A lysine on one of the target's helices offers an antibody both a hydrocarbon stem to lean on and a charged tip to pair with. The target is mosquito (Culicidae) NADH dehydrogenase [ubiquinone] 1 alpha subcomplex subunit 2, and the binder is an antibody Fv. All structures here are models, and every effect on binding is predicted from them rather than measured.

Target: MRLSLLRAARLSPALKELRVHLCQTGEESKGVREFVSSQYAALKRDNPKLPILIRECSGVQPRLWARYEMGKEKSVSLTNAAAADVAKHIAQLGQ

Starting antibody: VH: EVQLEESGGGLVTPGGSLRLSCAASGYAFGGRMESWVRQTPEKRLEWVAFIISIFNLISYPDTVKGRFTISRDDAKNTLYLQMSSLQSEDTAMYYCTRQVASNGYYWGRGTTLTVSS VL: QAVVTQESALTTSPGETVTLTCRSSTGAVTENHFVNWVQEKPDHLFTGLIGATSDRSAGVPVRFSGSLIGGKAALTITGAQTEDEAIYFCALDYVLHTVFGGGTKLTVL

A model of the two together, with the target as the first chain:
């Protein structure tokens, strides 16, 4: 990896794991599906050591989970979130 | 230790333009959310812009949309607020702010903008 | 549009526990609001105390804690000290915009 090409677009090393729960087809998860399809690859490329788990399940309410040191977790609802809202929440949890 | 220092404030007549700068030390801008916040003469705090670089996401309230532009220069580790079509209601102390993971919520010292004739 | 409401003033004494609250006009305050608490002291000195509802900033005394109580955000100062006399603002995240409360002036006698 060439350091001169490395973006300074990393989430905090304090963030140990992200989990995104969504429904494959439900309207409430539409923005989450849009985020995953358009932004996941770039996010993972910029944070290669960060586990980012995408969990699809029929009928699930979409939610974002963040895990930190010592088993601490935070979560936020993604119900009816637009793709930009999902991005903002990820940034806020990964600061 | 993170330090933020704003500059570029001053006295401007209505309709004028000005660029504010925020230099950071002890921390590199990028990948996270940076914001500009202002405190009005009435002591109200108002958010005026944020940028989330990892997702190329920028947002403004309706009160400044179309007149203010937030941007960054990564090589200089500097955040900017370009302001145009300034109005008397834009008179305020302007702060850059930065949330840093694991316990950082940093505010600069502020720079004053006065819009008057 | 959303209005964030705080007590205008509170008075406490050294050693007492005091709680400041922050209410949203849109309903209950939740983790999705990413509540920030900020302290203003004379000469426009702003210090961030709490982010993401309960995360204390580095260097902030442990007597400051943030929580959600009864559908409001709360900043609790356990064992207030005279240097805690200041104005305290909360900020709530409403998706792509942020709204600050009007601030609470805390007097410590």
């Amino acid at each position: 990896m060439r350091l001169s090409l490395l973006r300074a677009a990393r989430l905090s090393p304090a963030l140990k794991e992200l989990r995104v729960h969504l429904c494959q087809t439900g309207e409430e998860s539409k923005g989450v599906r849009e985020f995953v399809s358009s932004q996941y690859a770039a996010l993972k490329r910029d944070n290669p050591k960060l586990p980012i788990l995408i969990r699809e399940c029929s009928g699930v309410q979409p939610r974002l989970w963040a895990r930190y040191e010592m088993g601490k977790e935070k979560s936020v609802s993604l119900t009816n979130a637009a793709a930009a809202d999902v991005a903002k929440h990820i940034a806020q949890l990964g600061q | 230790e993170v330090q933020l220092e704003e500059s570029g404030g001053g006295l401007v007549t209505p309709g004028g333009s000005l660029r504010l700068s925020c230099a950071a030390s002890g921390y590199a801008f990028g990948g996270r959310m940076e914001s500009w916040v202002r405190q009005t003469p009435e002591k109200r705090l108002e958010w005026v812009a944020f940028i989330i670089s990892i997702f190329n996401l920028i947002s403004y309230p309706d009160t400044v949309k179309g007149r203010f532009t937030i941007s960054r220069d990564d090589a200089k580790n500097t955040l900017y607020l370009q302001m145009s079509s300034l109005q008397s209601e834009d008179t305020a102390m302007y702060y850059c702010t930065r949330q840093v993971a694991s316990n950082g919520y940093y505010w600069g010292r502020g720079t004053t903008l006065t819009v008057s004739s | 549009q959303a209005v964030v409401t705080q007590e205008s003033a509170l008075t406490t004494s050294p050693g007492e526990t005091v709680t400041l609250t922050c209410r949203s006009s849109t309903g209950a305050v939740t983790e999705n609001h990413f509540v920030n608490w900020v302290q203003e002291k004379p000469d426009h000195l702003f210090t961030g105390l709490i982010g993401a509802t309960s995360d204390r900033s580095a260097g902030v005394p442990v007597r400051f804690s943030g929580s959600l109580i009864g559908g409001k955000a709360a900043l609790t100062i356990t064992g207030a000290q005279t240097e805690d006399e200041a104005i305290y603002f909360c900020a709530l995240d409403y998706v792509l915009h942020t709204v600050f409360g009007g601030g609470t002036k805390l007097t410590v006698l």

Numbering is sequential along each chain, and residues without a heavy-chain or light-chain label belong to the target. The lysine, Lys88, lies against heavy-chain Phe50 and Ile52 and forms a salt bridge with light-chain Asp93. Each step modifies the template, the best design so far.

The first step puts arginine in place of heavy-chain Phe29, serine in place of heavy-chain Ile54, proline in place of light-chain Phe34 and serine in place of light-chain Leu96. It ranks far worse, with no reliable pose. In the template, heavy-chain Ile54 covers Ala9 and Leu11, and light-chain Phe34 covers Val76, His89, Gln92 and Leu93. Smaller residues probably leave these surfaces bare.

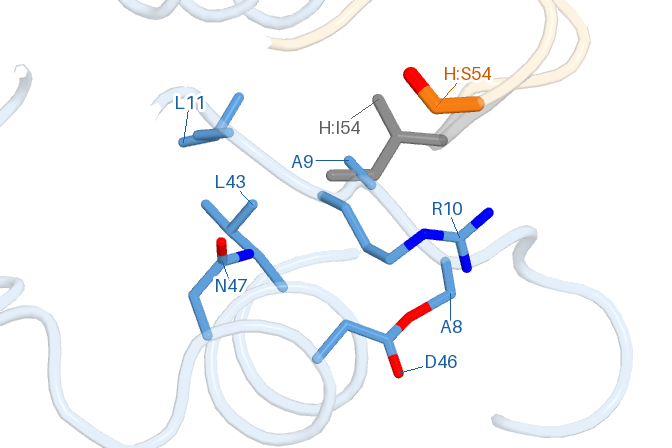
Serine in place of heavy-chain Ile54 near Ala9 and Leu11, with the old side chain gray, the new one orange and target residues blue. The close-ups each come from a single predicted structure, whose polar contacts are dashed; some don't hold up in repeat predictions, and the text doesn't count them.

Next come asparagine in place of heavy-chain Gly30, phenylalanine in place of heavy-chain Leu57, glycine in place of light-chain Asn32 and glutamine in place of light-chain Asp55. Computed binding drops steeply, and the model finds no convincing arrangement. The light-chain replacements remove side chains that hold a target strand, through a hydrogen bond to the Ser77 backbone and a salt bridge to Lys74.

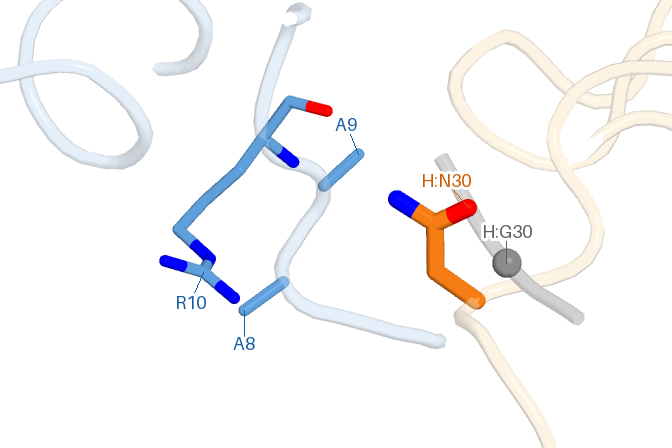
Asparagine in place of heavy-chain Gly30, beside Ala8, Ala9 and Arg10.

With isoleucine in place of heavy-chain Met33, lysine in place of heavy-chain Ala101 and histidine in place of light-chain Phe34, the design comes out ahead in the prediction and becomes the template. The isoleucine rests on Ala91, Gln92 and Gln95, where methionine made little contact. Histidine keeps a flat ring against Gln92 and Leu93 while adding a hydrogen bond to His89. The lysine only grazes Gln95, so the other replacements are likelier contributors.

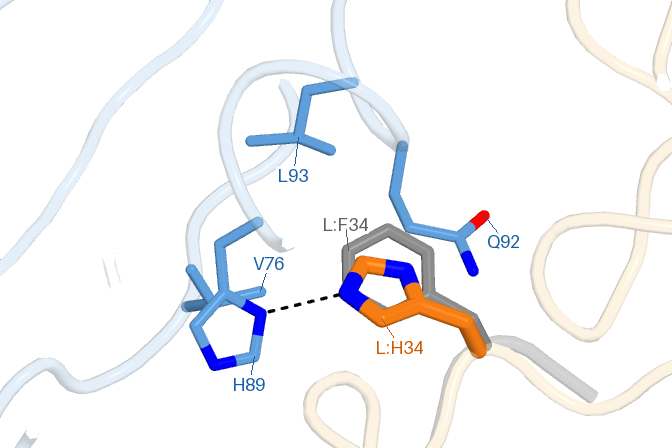
Histidine in place of light-chain Phe34, among Val76, His89, Gln92 and Leu93.

The fourth step combines tryptophan in place of heavy-chain Phe29, asparagine in place of heavy-chain Leu57, phenylalanine in place of heavy-chain Tyr105 and serine in place of light-chain Asp93. It falls far behind in the prediction. Lys88 loses its packing against the leucine, and its salt bridge becomes a neutral hydrogen bond. Weakening the hold on both stem and tip is a plausible cause.

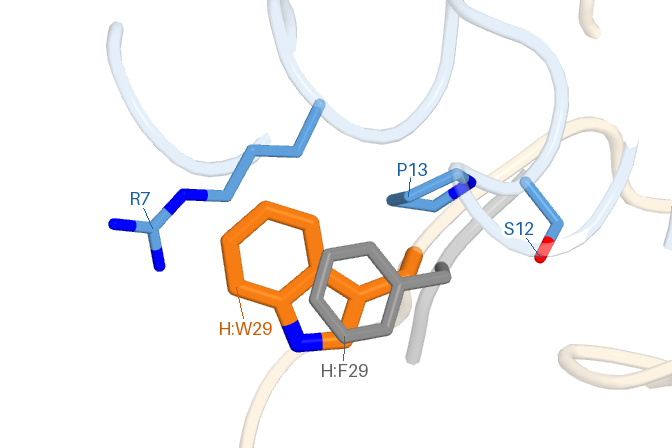
Tryptophan in place of heavy-chain Phe29, near Arg7, Ser12 and Pro13.

Leucine in place of heavy-chain Ile54, with lysine in place of heavy-chain Gln99, leaves the ranking about level, and the template stays. Leucine covers Ala9 and Leu11 much as its isomer does, while lysine exchanges a hydrogen bond to Gln92 for packing.

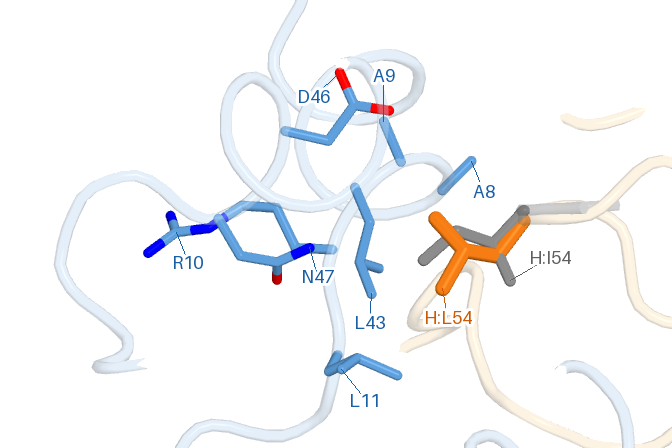
Leucine in place of heavy-chain Ile54, beside Ala9, Arg10 and Leu11.

Step six brings valine in place of heavy-chain Gly31 and lysine in place of light-chain Val95. Computed binding goes up, and both are carried forward. Glycine offered only a backbone hydrogen bond to Arg10, whereas valine lays nonpolar surface against Leu11, Ala91 and Gln95. The lysine keeps its predecessor's contacts with Asp85 and Lys88. Its charge may suit the acidic Asp85, although no salt bridge appears.

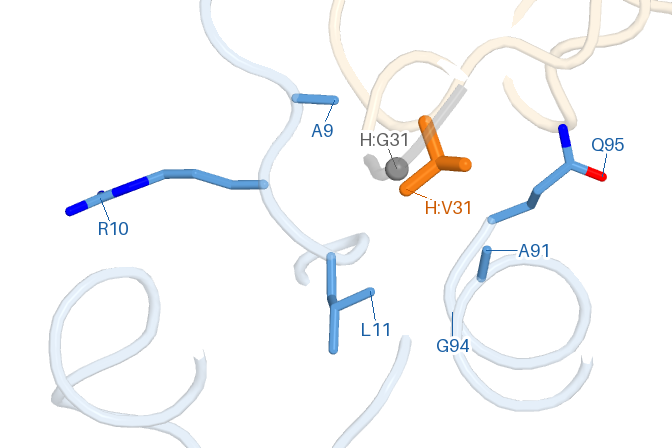
Valine in place of heavy-chain Gly31, facing Leu11, Ala91 and Gln95.

A variant with valine in place of heavy-chain Ile33, methionine in place of heavy-chain Phe55, glutamine in place of light-chain Glu31 and tyrosine in place of light-chain Leu96 ranks much worse. The pose shifts. Methionine abandons Leu43 and Ile90, part of the hydrophobic patch under the phenylalanine ring, and the shorter valine loses Gln92 and Gln95. Lys88 also parts from heavy-chain Phe50 and light-chain position 96.

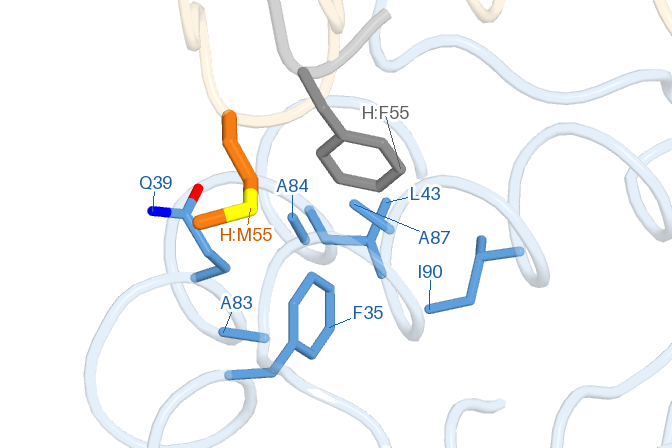
Methionine in place of heavy-chain Phe55, near Phe35, Leu43, Ala87 and Ile90.

Glutamine in place of heavy-chain Ile52 and phenylalanine in place of heavy-chain Ile54 together send computed binding sharply down. The polar glutamine gives up packing on the methyl group of Ala91. The phenylalanine reaches further, to Leu43 and Ile90, but that added contact evidently does not rescue the pair.

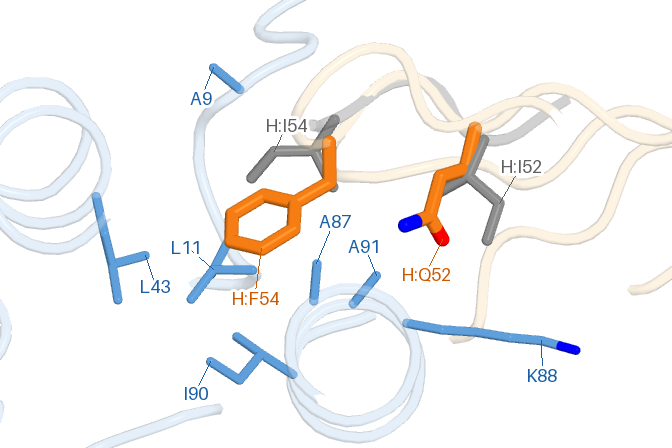
Glutamine in place of heavy-chain Ile52 and phenylalanine in place of heavy-chain Ile54, around Leu11, Ile90 and Ala91.

The ninth step has tryptophan in place of heavy-chain Phe55, threonine in place of light-chain His34 and arginine in place of light-chain Lys95. It comes out far behind in the prediction. Tryptophan keeps the hydrophobic patch and adds a hydrogen bond to Gln39, which suggests the trouble lies in the light chain. There threonine bonds to Gln92 instead of His89, and arginine leaves Asp85 and Lys88 for the backbone of Thr79 and Asn80.

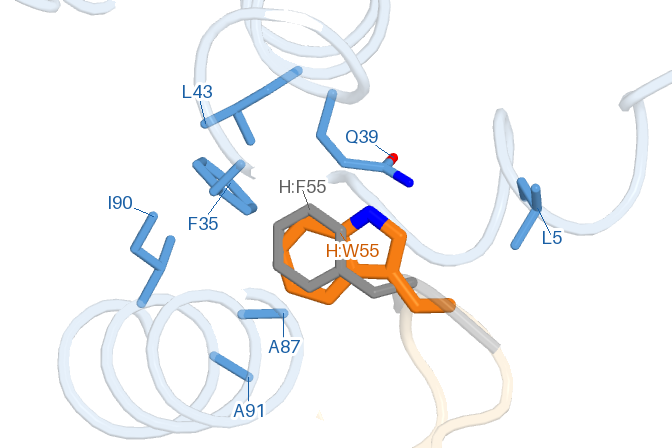
Tryptophan in place of heavy-chain Phe55, beside Phe35, Gln39, Leu43 and Ile90.

Alanine in place of both heavy-chain Val31 and Ile54 accompanies isoleucine in place of light-chain Asn32 and tyrosine in place of light-chain Asp55. The result ranks far worse. The alanines appear too short to cover Leu11 and Ala91, and the antibody shifts. Its hydrogen bond to Ser77 and salt bridge to Lys74 disappear as well.

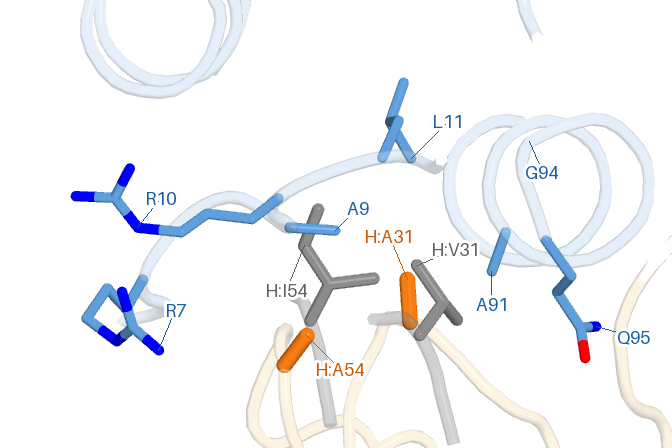
Alanine in place of heavy-chain Val31 and Ile54, near Ala9, Leu11 and Ala91.

Step eleven introduces leucine in place of heavy-chain Phe50, lysine in place of heavy-chain Ile52, serine in place of light-chain Asp93 and phenylalanine in place of light-chain Leu96. Computed binding falls a long way, and no dependable pose emerges. All these positions surround Lys88. Removing its acidic partner while adding a positive charge nearby is likely to be unfavorable.

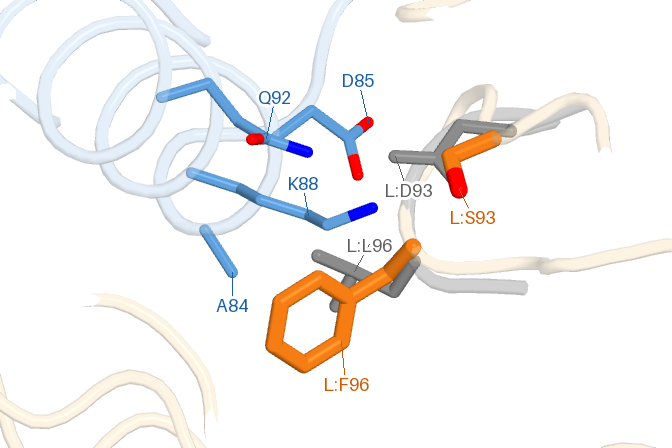
Phenylalanine in place of light-chain Leu96 and serine in place of light-chain Asp93, laid onto the template's pose near Ala84, Lys88 and Gln92.

With leucine in place of heavy-chain Tyr105, serine in place of light-chain Asn32, glutamate in place of light-chain Asp55 and aspartate in place of light-chain Lys95, the design ranks worse. Serine keeps the Ser77 hydrogen bond, though with less packing, and glutamate pairs with both Lys72 and Lys74. The new aspartate, however, sits close to Asp85, and repulsion may outweigh its added hydrogen bond to His89.

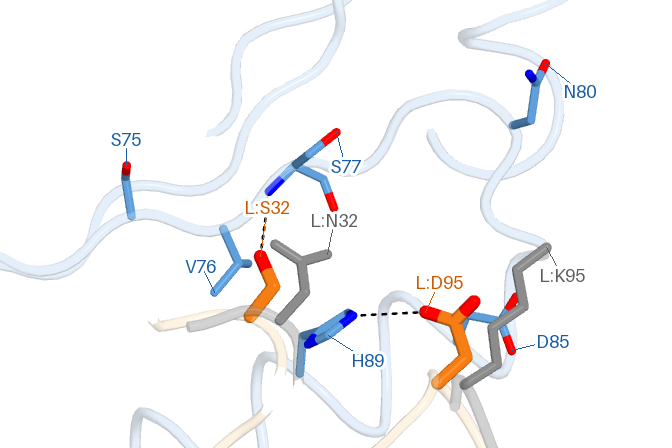
Serine in place of light-chain Asn32 and aspartate in place of light-chain Lys95, near Ser77, Asp85 and His89.

Leucine in place of heavy-chain Ile54 returns, now with valine in place of heavy-chain Gln99. Computed binding holds roughly steady, and the template is unchanged. Leucine trades Ala91 for Ala9 and Leu43, while valine takes over Gln95 from heavy-chain Lys101, apparently an even exchange.

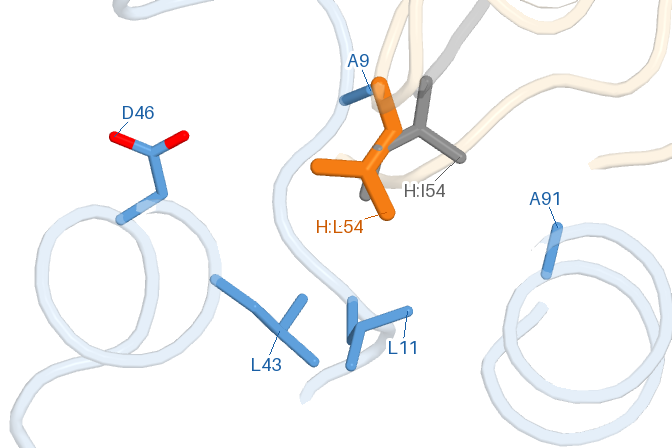
Leucine in place of heavy-chain Ile54, among Ala9, Leu11, Leu43 and Ala91.

Histidine in place of heavy-chain Ile33, glutamate in place of heavy-chain Leu57 and tryptophan in place of light-chain Leu96 leave the design far behind in the prediction, without a trustworthy pose. The original aliphatic side chains line the helix from Ala84 to Gln92, and polar or bulky substitutes may fit it poorly.

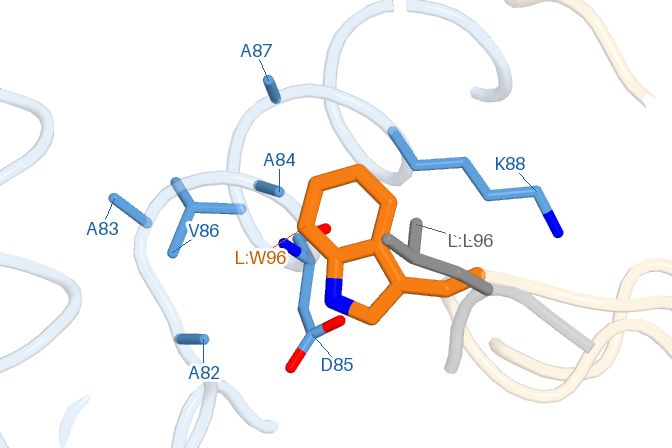
Tryptophan in place of light-chain Leu96, laid onto the template's pose beside Ala84, Asp85 and Lys88.

Step fifteen stays within the heavy chain, with histidine in place of Phe29, leucine in place of Ile54, lysine in place of Gln99 and asparagine in place of Gly104. It ranks better and becomes the template. Histidine settles against Arg7, heavy-chain Gly30 bonds to that residue's backbone, and leucine spans Ala9, Ile90 and Ala91. The leucine and lysine were neutral together on an earlier template, and the asparagine makes no lasting contact. The new hold on Arg7 is thus a plausible, unproven source of the gain.

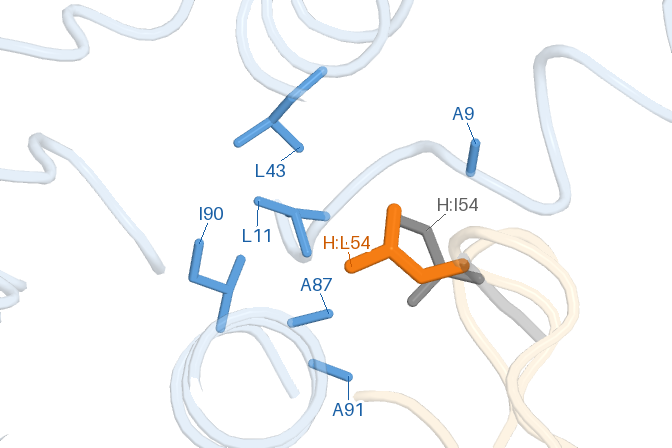
Leucine in place of heavy-chain Ile54, against Ala9, Ile90 and Ala91.

Arginine in place of heavy-chain Lys99, valine in place of light-chain Asn32 and lysine in place of light-chain Thr98 follow. Computed binding goes down. Valine still touches Val76 and Ser77 but loses His89, and its side chain cannot hydrogen-bond to the strand. A new bond from the arginine's backbone to Gln95 apparently does not compensate.

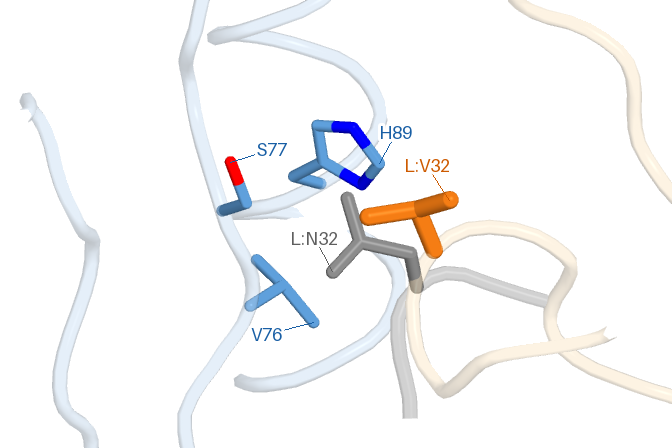
Valine in place of light-chain Asn32, beside Val76, Ser77 and His89.

The best design overall is that of step fifteen, which retains the replacements from steps three and six. It ranks far better than the starting antibody, with a confidently modelled interface.

Final antibody: VH: EVQLEESGGGLVTPGGSLRLSCAASGYAHGVRIESWVRQTPEKRLEWVAFIISLFNLISYPDTVKGRFTISRDDAKNTLYLQMSSLQSEDTAMYYCTRKVKSNNYYWGRGTTLTVSS VL: QAVVTQESALTTSPGETVTLTCRSSTGAVTENHHVNWVQEKPDHLFTGLIGATSDRSAGVPVRFSGSLIGGKAALTITGAQTEDEAIYFCALDYKLHTVFGGGTKLTVL

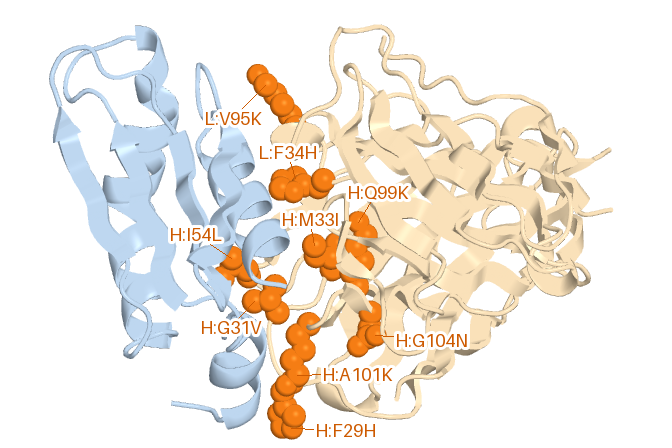
The final complex, with the target pale blue, the antibody pale orange and side chains that differ from the start as orange spheres.

The predictions favor enclosing Lys88, with light-chain Asp93 at its tip and heavy-chain Phe50, Ile52 and Leu57 and light-chain Leu96 along its stem. They favor heavy-chain Phe55 on the patch around Phe35 and Leu43, and branched aliphatic residues at heavy-chain positions 31, 33 and 54, around Leu11, Ala91 and Gln92. Heavy-chain His29 appears to suit Arg7. The light-chain side leans toward polar partners: Asn32 for the Ser77 backbone, His34 for His89, and an acid at position 55 for Lys72 or Lys74.

Although no replacement is tested alone, the predictions argue against shrinking the nonpolar contacts, making heavy-chain positions 52 or 57 polar, enlarging light-chain Leu96, removing the charge that meets Lys88, or setting an acid beside Asp85.